The target is an ANTAR domain-containing protein from Nocardia.

Target sequence: MQKKAAVDEAVVAAARETIEQAKGVVMLVYSVDAEQAFTILRAASQDTNVKVREIATSVVAELPDLCITPDLESVREALEDLLFGTRADTPRK

Starting nanobody, numbered sequentially along the chain: QVQLVESGGGLVQAGGSLKVSCAASGRTSSIGTMAWFRQAPGKEREFVSGIKRDGSTKYADSVKGRFTISRDNTKNTVSLQMDSLKPEDTAVYYCAAWPIKRYISVRPEYYFYWGQGTQVTVSS

The two are predicted to dock like this:
């Protein structure tokens, strides 16, 4: 019980940290504030039916590869591909 | 910051046509998707049409075949040509935008930039 509670706290803290890291990337790439960055992450989550923490994990995991391009517009295109992929305007509720 | 200004609203008889336009200014390079929403008295703001930066479009079922959205990325304008107008099209029409290029949301809460709206009134 004690060990399980401590592990659960660490898992929650890691997920929150990852979401904040992903927000920072989105803030830079799209030139938006933190609230707007979270809105973009939530939209990607709802569009793909994937939890925000999993979206954030993907952003952070792919971040080194995003930086292999020489300019911000190319990074923005790569990030948008990651968040929304090639999906067109699929209705999601 | 991005500012959006609508124009072209007015009064028109049922069956008539009207074109509304929206001009964007400020940091327009950060605009991705643009959309039109409308709000009739006593109703919630509803999606009408949207257009991606690449020109692909989306329409609410209630306006398909009657309304045409277009954009000019050089002039940073979006227009909505409204044909075969009905009294139920009467509303304030709002222009909206956000930075995502590849996703047109029907949810107004996703759009970061909004115009002040232009009144469209369709008389019977």
């Amino acid at each position: 019980m004690q060990k399980k509670a401590a592990v659960d706290e660490a898992v929650v803290a890691a997920a929150r940290e990852t979401i904040e890291q992903a927000k920072g990337v989105v803030m830079l790439v799209y030139s938006v504030d933190a609230e707007q960055a979270f809105t973009i992450l939530r939209a990607a989550s709802q569009d793909t039916n994937v939890k925000v923490r999993e979206i954030a994990t993907s952003v952070v995991a792919e971040l080194p590869d995003l930086c292999i391009t020489p300019d911000l517009e190319s990074v923005r295109e790569a990030l948008e591909d990651l968040l929304f992929g090639t999906r067109a305007d699929t209705p999601r509720k | 910051q991005v500012q959006l200004v609508e124009s072209g609203g007015g009064l028109v008889q049922a069956g008539g046509s009207l074109k509304v336009s929206c001009a964007a200014s400020g940091r327009t390079s950060s605009i991705g998707t643009m959309a039109w929403f409308r709000q009739a008295p006593g109703k919630e703001r509803e999606f009408v049409s949207g257009i991606k930066r690449d020109g692909s479009t989306k329409y609410a079922d209630s306006v398909k075949g009657r309304f045409t959205i277009s954009r000019d990325n050089t002039k940073n304008t979006v227009s909505l040509q409204m044909d075969s107008l009905k009294p139920e099209d009467t509303a304030v029409y709002y222009c909206a935008a956000w930075p995502i290029k590849r996703y047109i949301s029907v949810r107004p809460e996703y759009y970061f930039y909004w115009g002040q709206g232009t009144q469209v009134t369709v008389s019977s």

All structures and binding effects here are computed predictions, not experimental measurements.

## Variant 1

Problem: Imagine a binder differing from the reference, initially the starting design, only by K52L, R102Y and R107Y. How would its affinity compare?

Solution: Predicted affinity is lower. In CDR3, Y102 still hydrogen-bonds to the target but cannot reproduce arginine's salt bridges to target E77 and D81. Binder K101 also loses its bridge to E77. Positions 52 and 107 have little contact before or after. Lost charge pairing may contribute, but no swap is isolated.

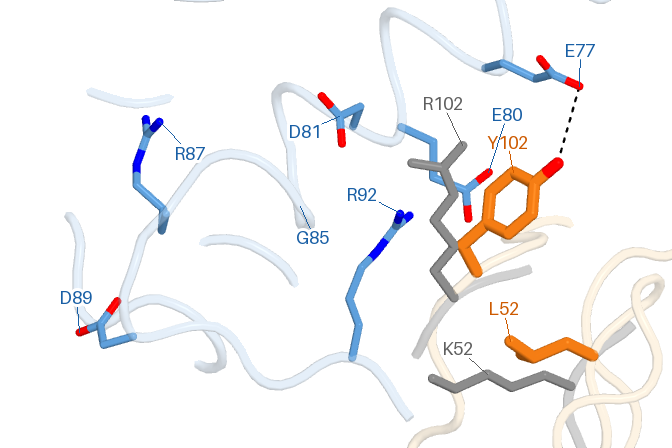
R102Y and K52L near target E77, E80, D81 and D89, with old side chains gray, new ones orange and target residues blue. These views use one predicted model apiece and draw its polar contacts as dashes; the text follows the consensus of the predictions, so the two can differ.

## Variant 2

Problem: Does Y110N, in CDR3, reduce affinity?

Solution: No, predicted affinity seems steady. Asparagine still rests against target A43 but loses tyrosine's hydrogen bond to target Q46, which binder R107 now leans on. The ring appears dispensable.

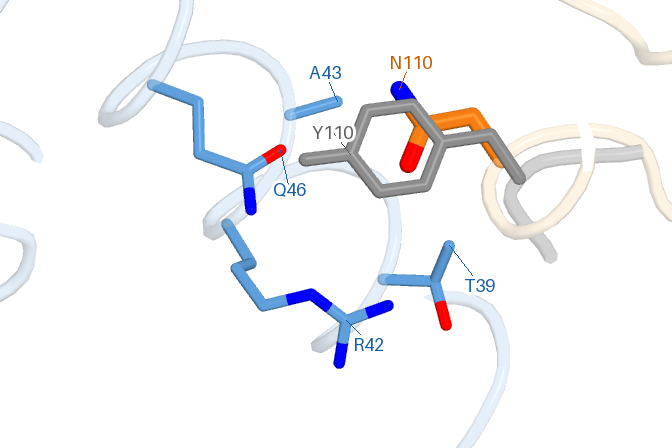
Y110N beside target A43 and Q46.

## Variant 3

Problem: Is the CDR3 pair Y103F and I104T affinity-enhancing, affinity-reducing or affinity-neutral?

Solution: Affinity-neutral, as modelled. Without its hydroxyl, the ring still lies against target D47 and F84, and also reaches A43. Neither residue at 104 makes lasting contact. Keeping the ring seems sufficient here.

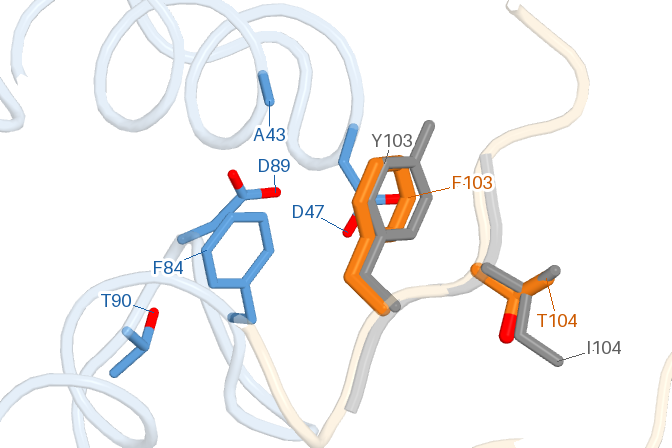
Y103F and I104T near target A43, D47, F84 and T90.

## Variant 4

Problem: Do K52R and R102N weaken or strengthen the binder's grip?

Solution: Neither; the predicted grip is essentially unchanged. In CDR2, R52 gains a salt bridge to target D89 and contact with P91. N102 gives up the bridges to target E77 and D81, retaining the backbone hydrogen bond to E80. Gain and loss may cancel, or both may matter little.

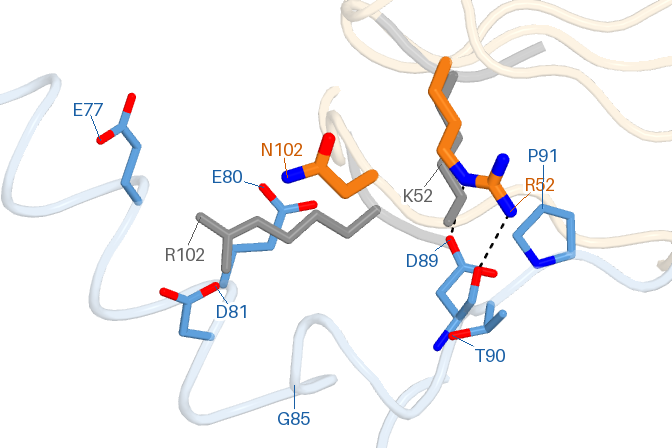
R102N and K52R near target E77, E80, D81, D89 and P91.

## Variant 5

Problem: What happens to affinity when R102K and F112Y are introduced?

Solution: Predicted affinity falls sharply, and the binder cannot be placed reliably. Lysine preserves the charge at 102. In the reference, CDR3's F112 nestles against target Q36, T39 and I40 on a helix, where an added hydroxyl might not fit.

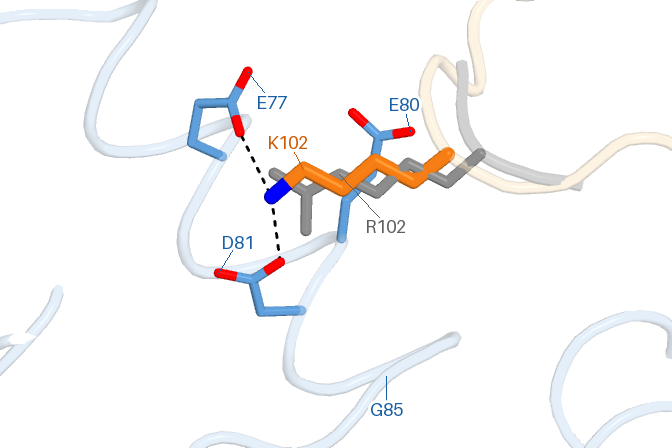
R102K near target E77, E80 and D81.

## Variant 6

Problem: After P99W and I100R, does the binder bind more or less avidly?

Solution: Far less avidly, the prediction suggests, with no dependable binding geometry. In the reference CDR3, P99 touches target Y30, while I100 sits among target Y30, I40, E80 and F84. Charge in that largely hydrophobic pocket could be costly, as could replacing a rigid proline with bulky tryptophan.

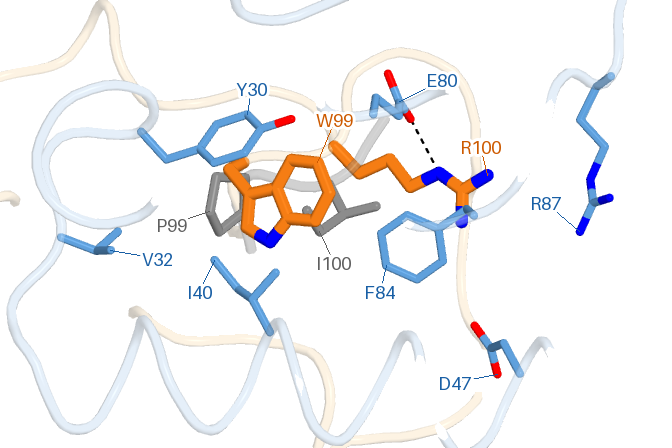
I100R and P99W near target Y30, I40, E80 and F84.

## Variant 7

Problem: Suppose only W98F and F112L, both in CDR3, distinguish a binder from the reference. How would its affinity compare?

Solution: Predicted affinity is lower. F98 keeps tryptophan's contacts with target I40 and A43, whereas L112 retains Q36 and T39 but loses I40. Both side chains shrink, so thinner hydrophobic coverage of this helix is a plausible cause.

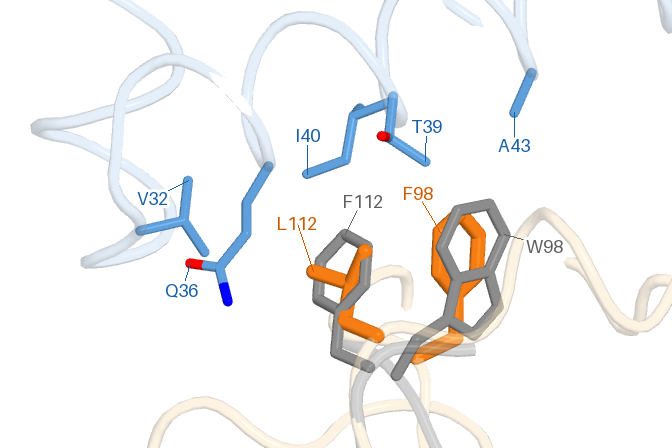
F112L and W98F against target Q36, T39, I40 and A43.

## Variant 8

Problem: Do I100Y and F112N reduce affinity?

Solution: Yes, predicted affinity drops steeply, and the modelled complex is too uncertain to read contacts from. Both original residues cover target I40. Tyrosine may crowd the pocket at 100, while small, polar asparagine cannot offer phenylalanine's hydrophobic face.

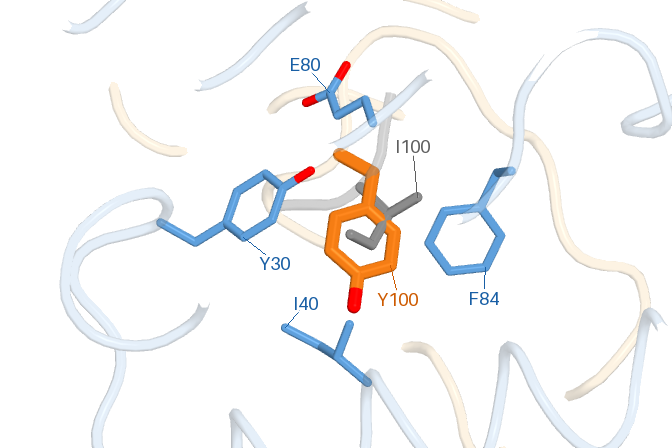
I100Y among target Y30, I40, E80 and F84.

## Variant 9

Problem: How would you categorise I100V with F112P: enhancing, reducing or neutral for affinity?

Solution: Strongly affinity-reducing in the prediction, again without a trustworthy placement. Valine may underfill isoleucine's pocket, and proline both removes the ring beside target I40 and constrains the backbone. Either could be responsible.

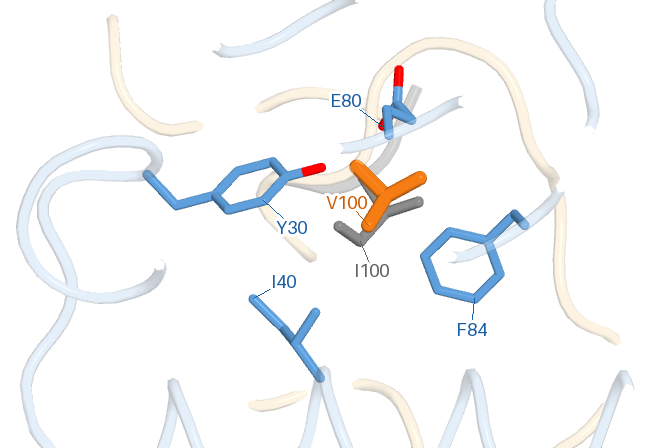
I100V among target Y30, I40, E80 and F84.

## Variant 10

Problem: Would you say R27K and R102K weaken or strengthen the grip?

Solution: Neither; the modelled grip is about the same. K102 reproduces arginine's salt bridges to target E77 and D81 and its contacts with E80. In CDR1, position 27 loses only a glancing touch with target S31. Since lysine is tolerated here, F112Y becomes the likely culprit in variant 5.

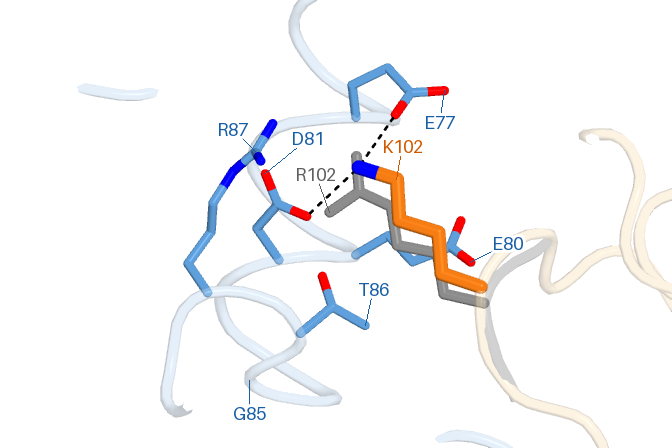
R102K beside target E77, E80 and D81.

## Variant 11

Problem: What happens to affinity with K101R and Y110N?

Solution: Predicted affinity rises. In CDR3, R101 keeps the salt bridge to target E73 and backbone hydrogen bond to E80, loses the bridge to E77, and now lies against target R76. Arginines can stack their flat ends despite like charges. Binder W98 also reaches target F84. N110 again loses the hydrogen bond to target Q46; because that swap alone was neutral, K101R probably supplies the gain. Both enter the new reference.

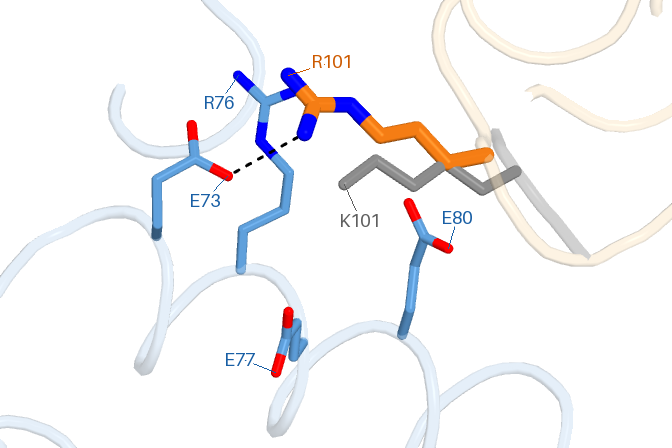
K101R near target E73, R76, E77 and E80.

## Variant 12

Problem: After the CDR3 swaps R102P and Y113R, is binding more or less avid?

Solution: Less avid, by prediction. Proline still touches target E80, but loses arginine's current salt bridges to E80 and D81 and the backbone hydrogen bond to E80. Its missing backbone NH may be the trouble. Position 113 loses only a faint contact with target Q36, though that swap could contribute.

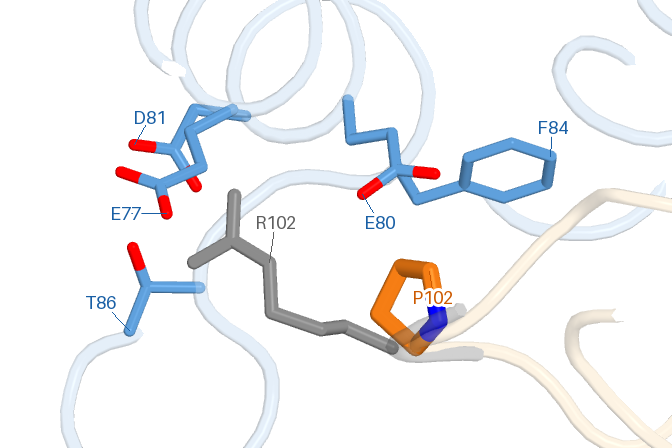
R102P near target E77, E80 and D81.

## Variant 13

Problem: Imagine changing the reference by R102T alone. How would affinity compare?

Solution: Predicted affinity is higher. Threonine gives up the salt bridges, keeps the backbone hydrogen bond to target E80, and sits against that residue with an added side-chain hydrogen bond. A short hydroxyl-bearing side chain may secure E80 at less cost than immobilising a flexible arginine. T102 joins the reference.

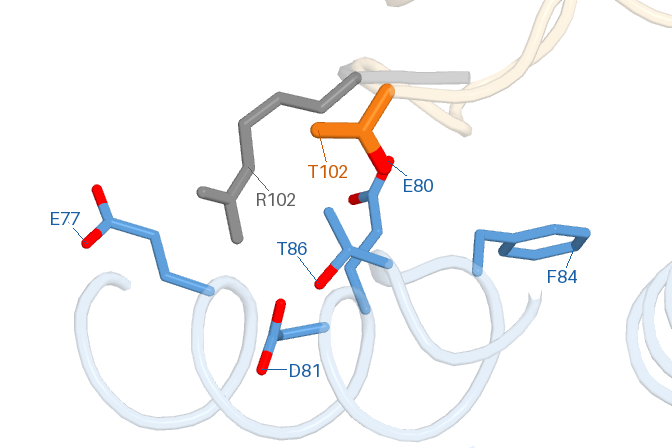
R102T beside target E77, E80 and D81.

## Variant 14

Problem: Do the CDR2 swaps S56Y, K58A and Y59R reduce affinity?

Solution: No, predicted affinity increases. None of the original residues touches the target consistently. Now Y56 rests against R92 in a target loop, A58 grazes T90 and P91, and R59 grazes P91. The binder shifts, gaining hydrogen bonds from its Y103 to target R87 and its N110 to target Q46, plus a salt bridge from its R107 to target D47. The broader interface plausibly helps, but credit belongs to the swaps jointly, and all are carried forward.

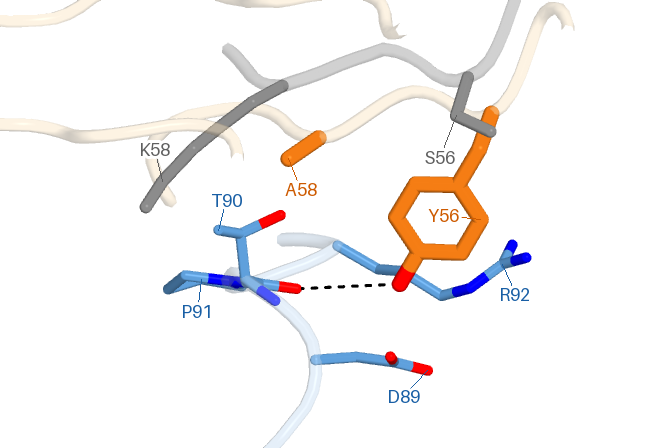
S56Y and K58A near target T90, P91 and R92.

## Variant 15

Problem: Are R27H, P99M and I104L together enhancing, reducing or neutral for affinity?

Solution: Affinity-reducing, as computed. M99 keeps target Y30 and adds V32 and a backbone hydrogen bond to R76. However, L104 loses isoleucine's contact with target T90, H27 no longer brushes target S31, and the hydrogen bonds to target R87 and Q46 disappear. Removing proline may loosen CDR3, though the other swaps cannot be excluded.

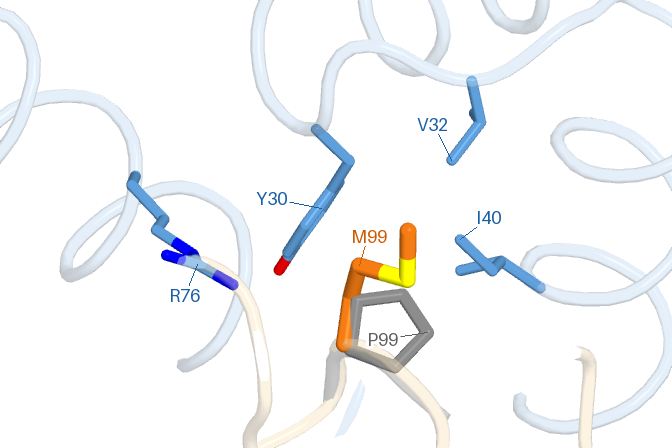
P99M near target Y30, V32 and R76.

## Variant 16

Problem: Do S29L, I100F and R107N loosen or tighten the grip?

Solution: They greatly loosen the predicted grip, leaving the binder's position unresolved. CDR1's S29 only skims target R76 in the reference. Phenylalanine may be too large for the pocket at 100, and N107 cannot form arginine's salt bridge to target D47. Their shares are unknown.

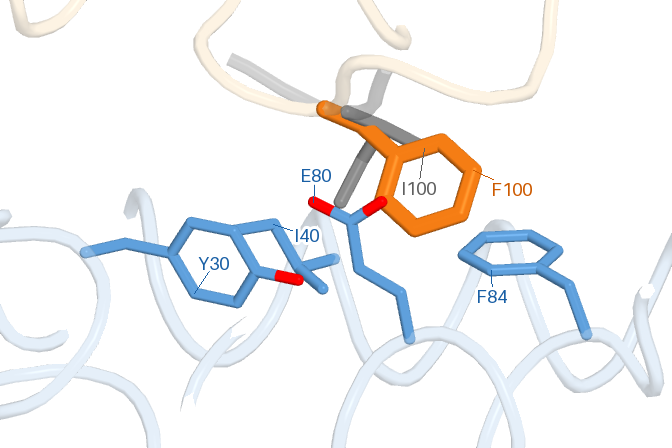
I100F among target Y30, I40, E80 and F84.

## Variant 17

Problem: What happens to affinity when I100M and S105P enter CDR3?

Solution: Predicted affinity falls sharply. M100 touches the same target residues as isoleucine, and neither residue at 105 makes lasting contact. Binder P99 leaves target Y30 and binder Y103 leaves target R87, but the contacts hardly explain so large a drop. Methionine's flexibility or proline's backbone constraint may be involved.

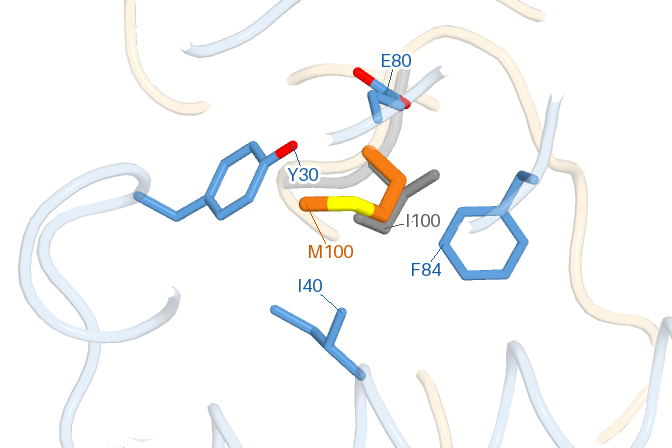
I100M among target Y30, I40, E80 and F84.

## What the predictions favor

The best design is variant 14, carrying S56Y, K58A, Y59R, K101R, R102T and Y110N. Its interface is confidently modelled, and it is predicted to bind far better than the start.

Final sequence: QVQLVESGGGLVQAGGSLKVSCAASGRTSSIGTMAWFRQAPGKEREFVSGIKRDGYTARADSVKGRFTISRDNTKNTVSLQMDSLKPEDTAVYYCAAWPIRTYISVRPENYFYWGQGTQVTVSS

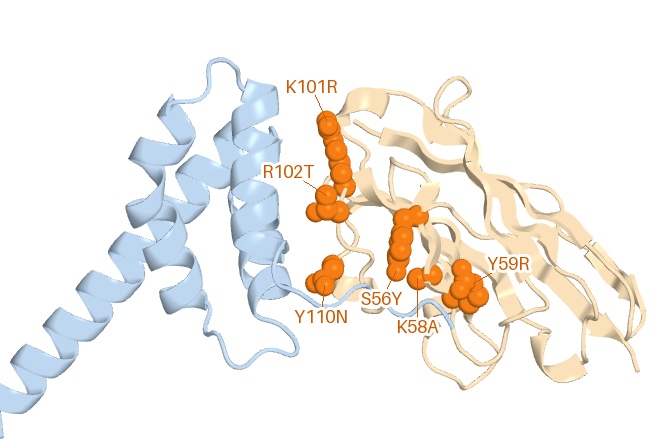
The final complex, with the target pale blue, the binder pale orange and side chains differing from the start as orange spheres.

The predictions favor a closely fitted hydrophobic centre in CDR3: binder I100 among target Y30, I40, E80 and F84, F112 against target Q36, T39 and I40, and W98 and P99 alongside. Every variant replacing one of these fares worse, although always with accompanying swaps.

Around that centre, they favor arginine at binder 101, facing target E73 and R76, and small, polar threonine at 102, hydrogen-bonded to target E80. The target's loops are engaged by an aromatic ring at binder 103, R107 paired with target D47, N110 at target Q46, and the revised CDR2, whose Y56 meets target R92.

They argue against resizing or adding polarity at binder 100 and 112, and suggest caution with moving prolines into or out of CDR3. Nor does every acidic target residue need a positive partner: at binder 102, a compact hydrogen bond is predicted to serve better than salt bridges.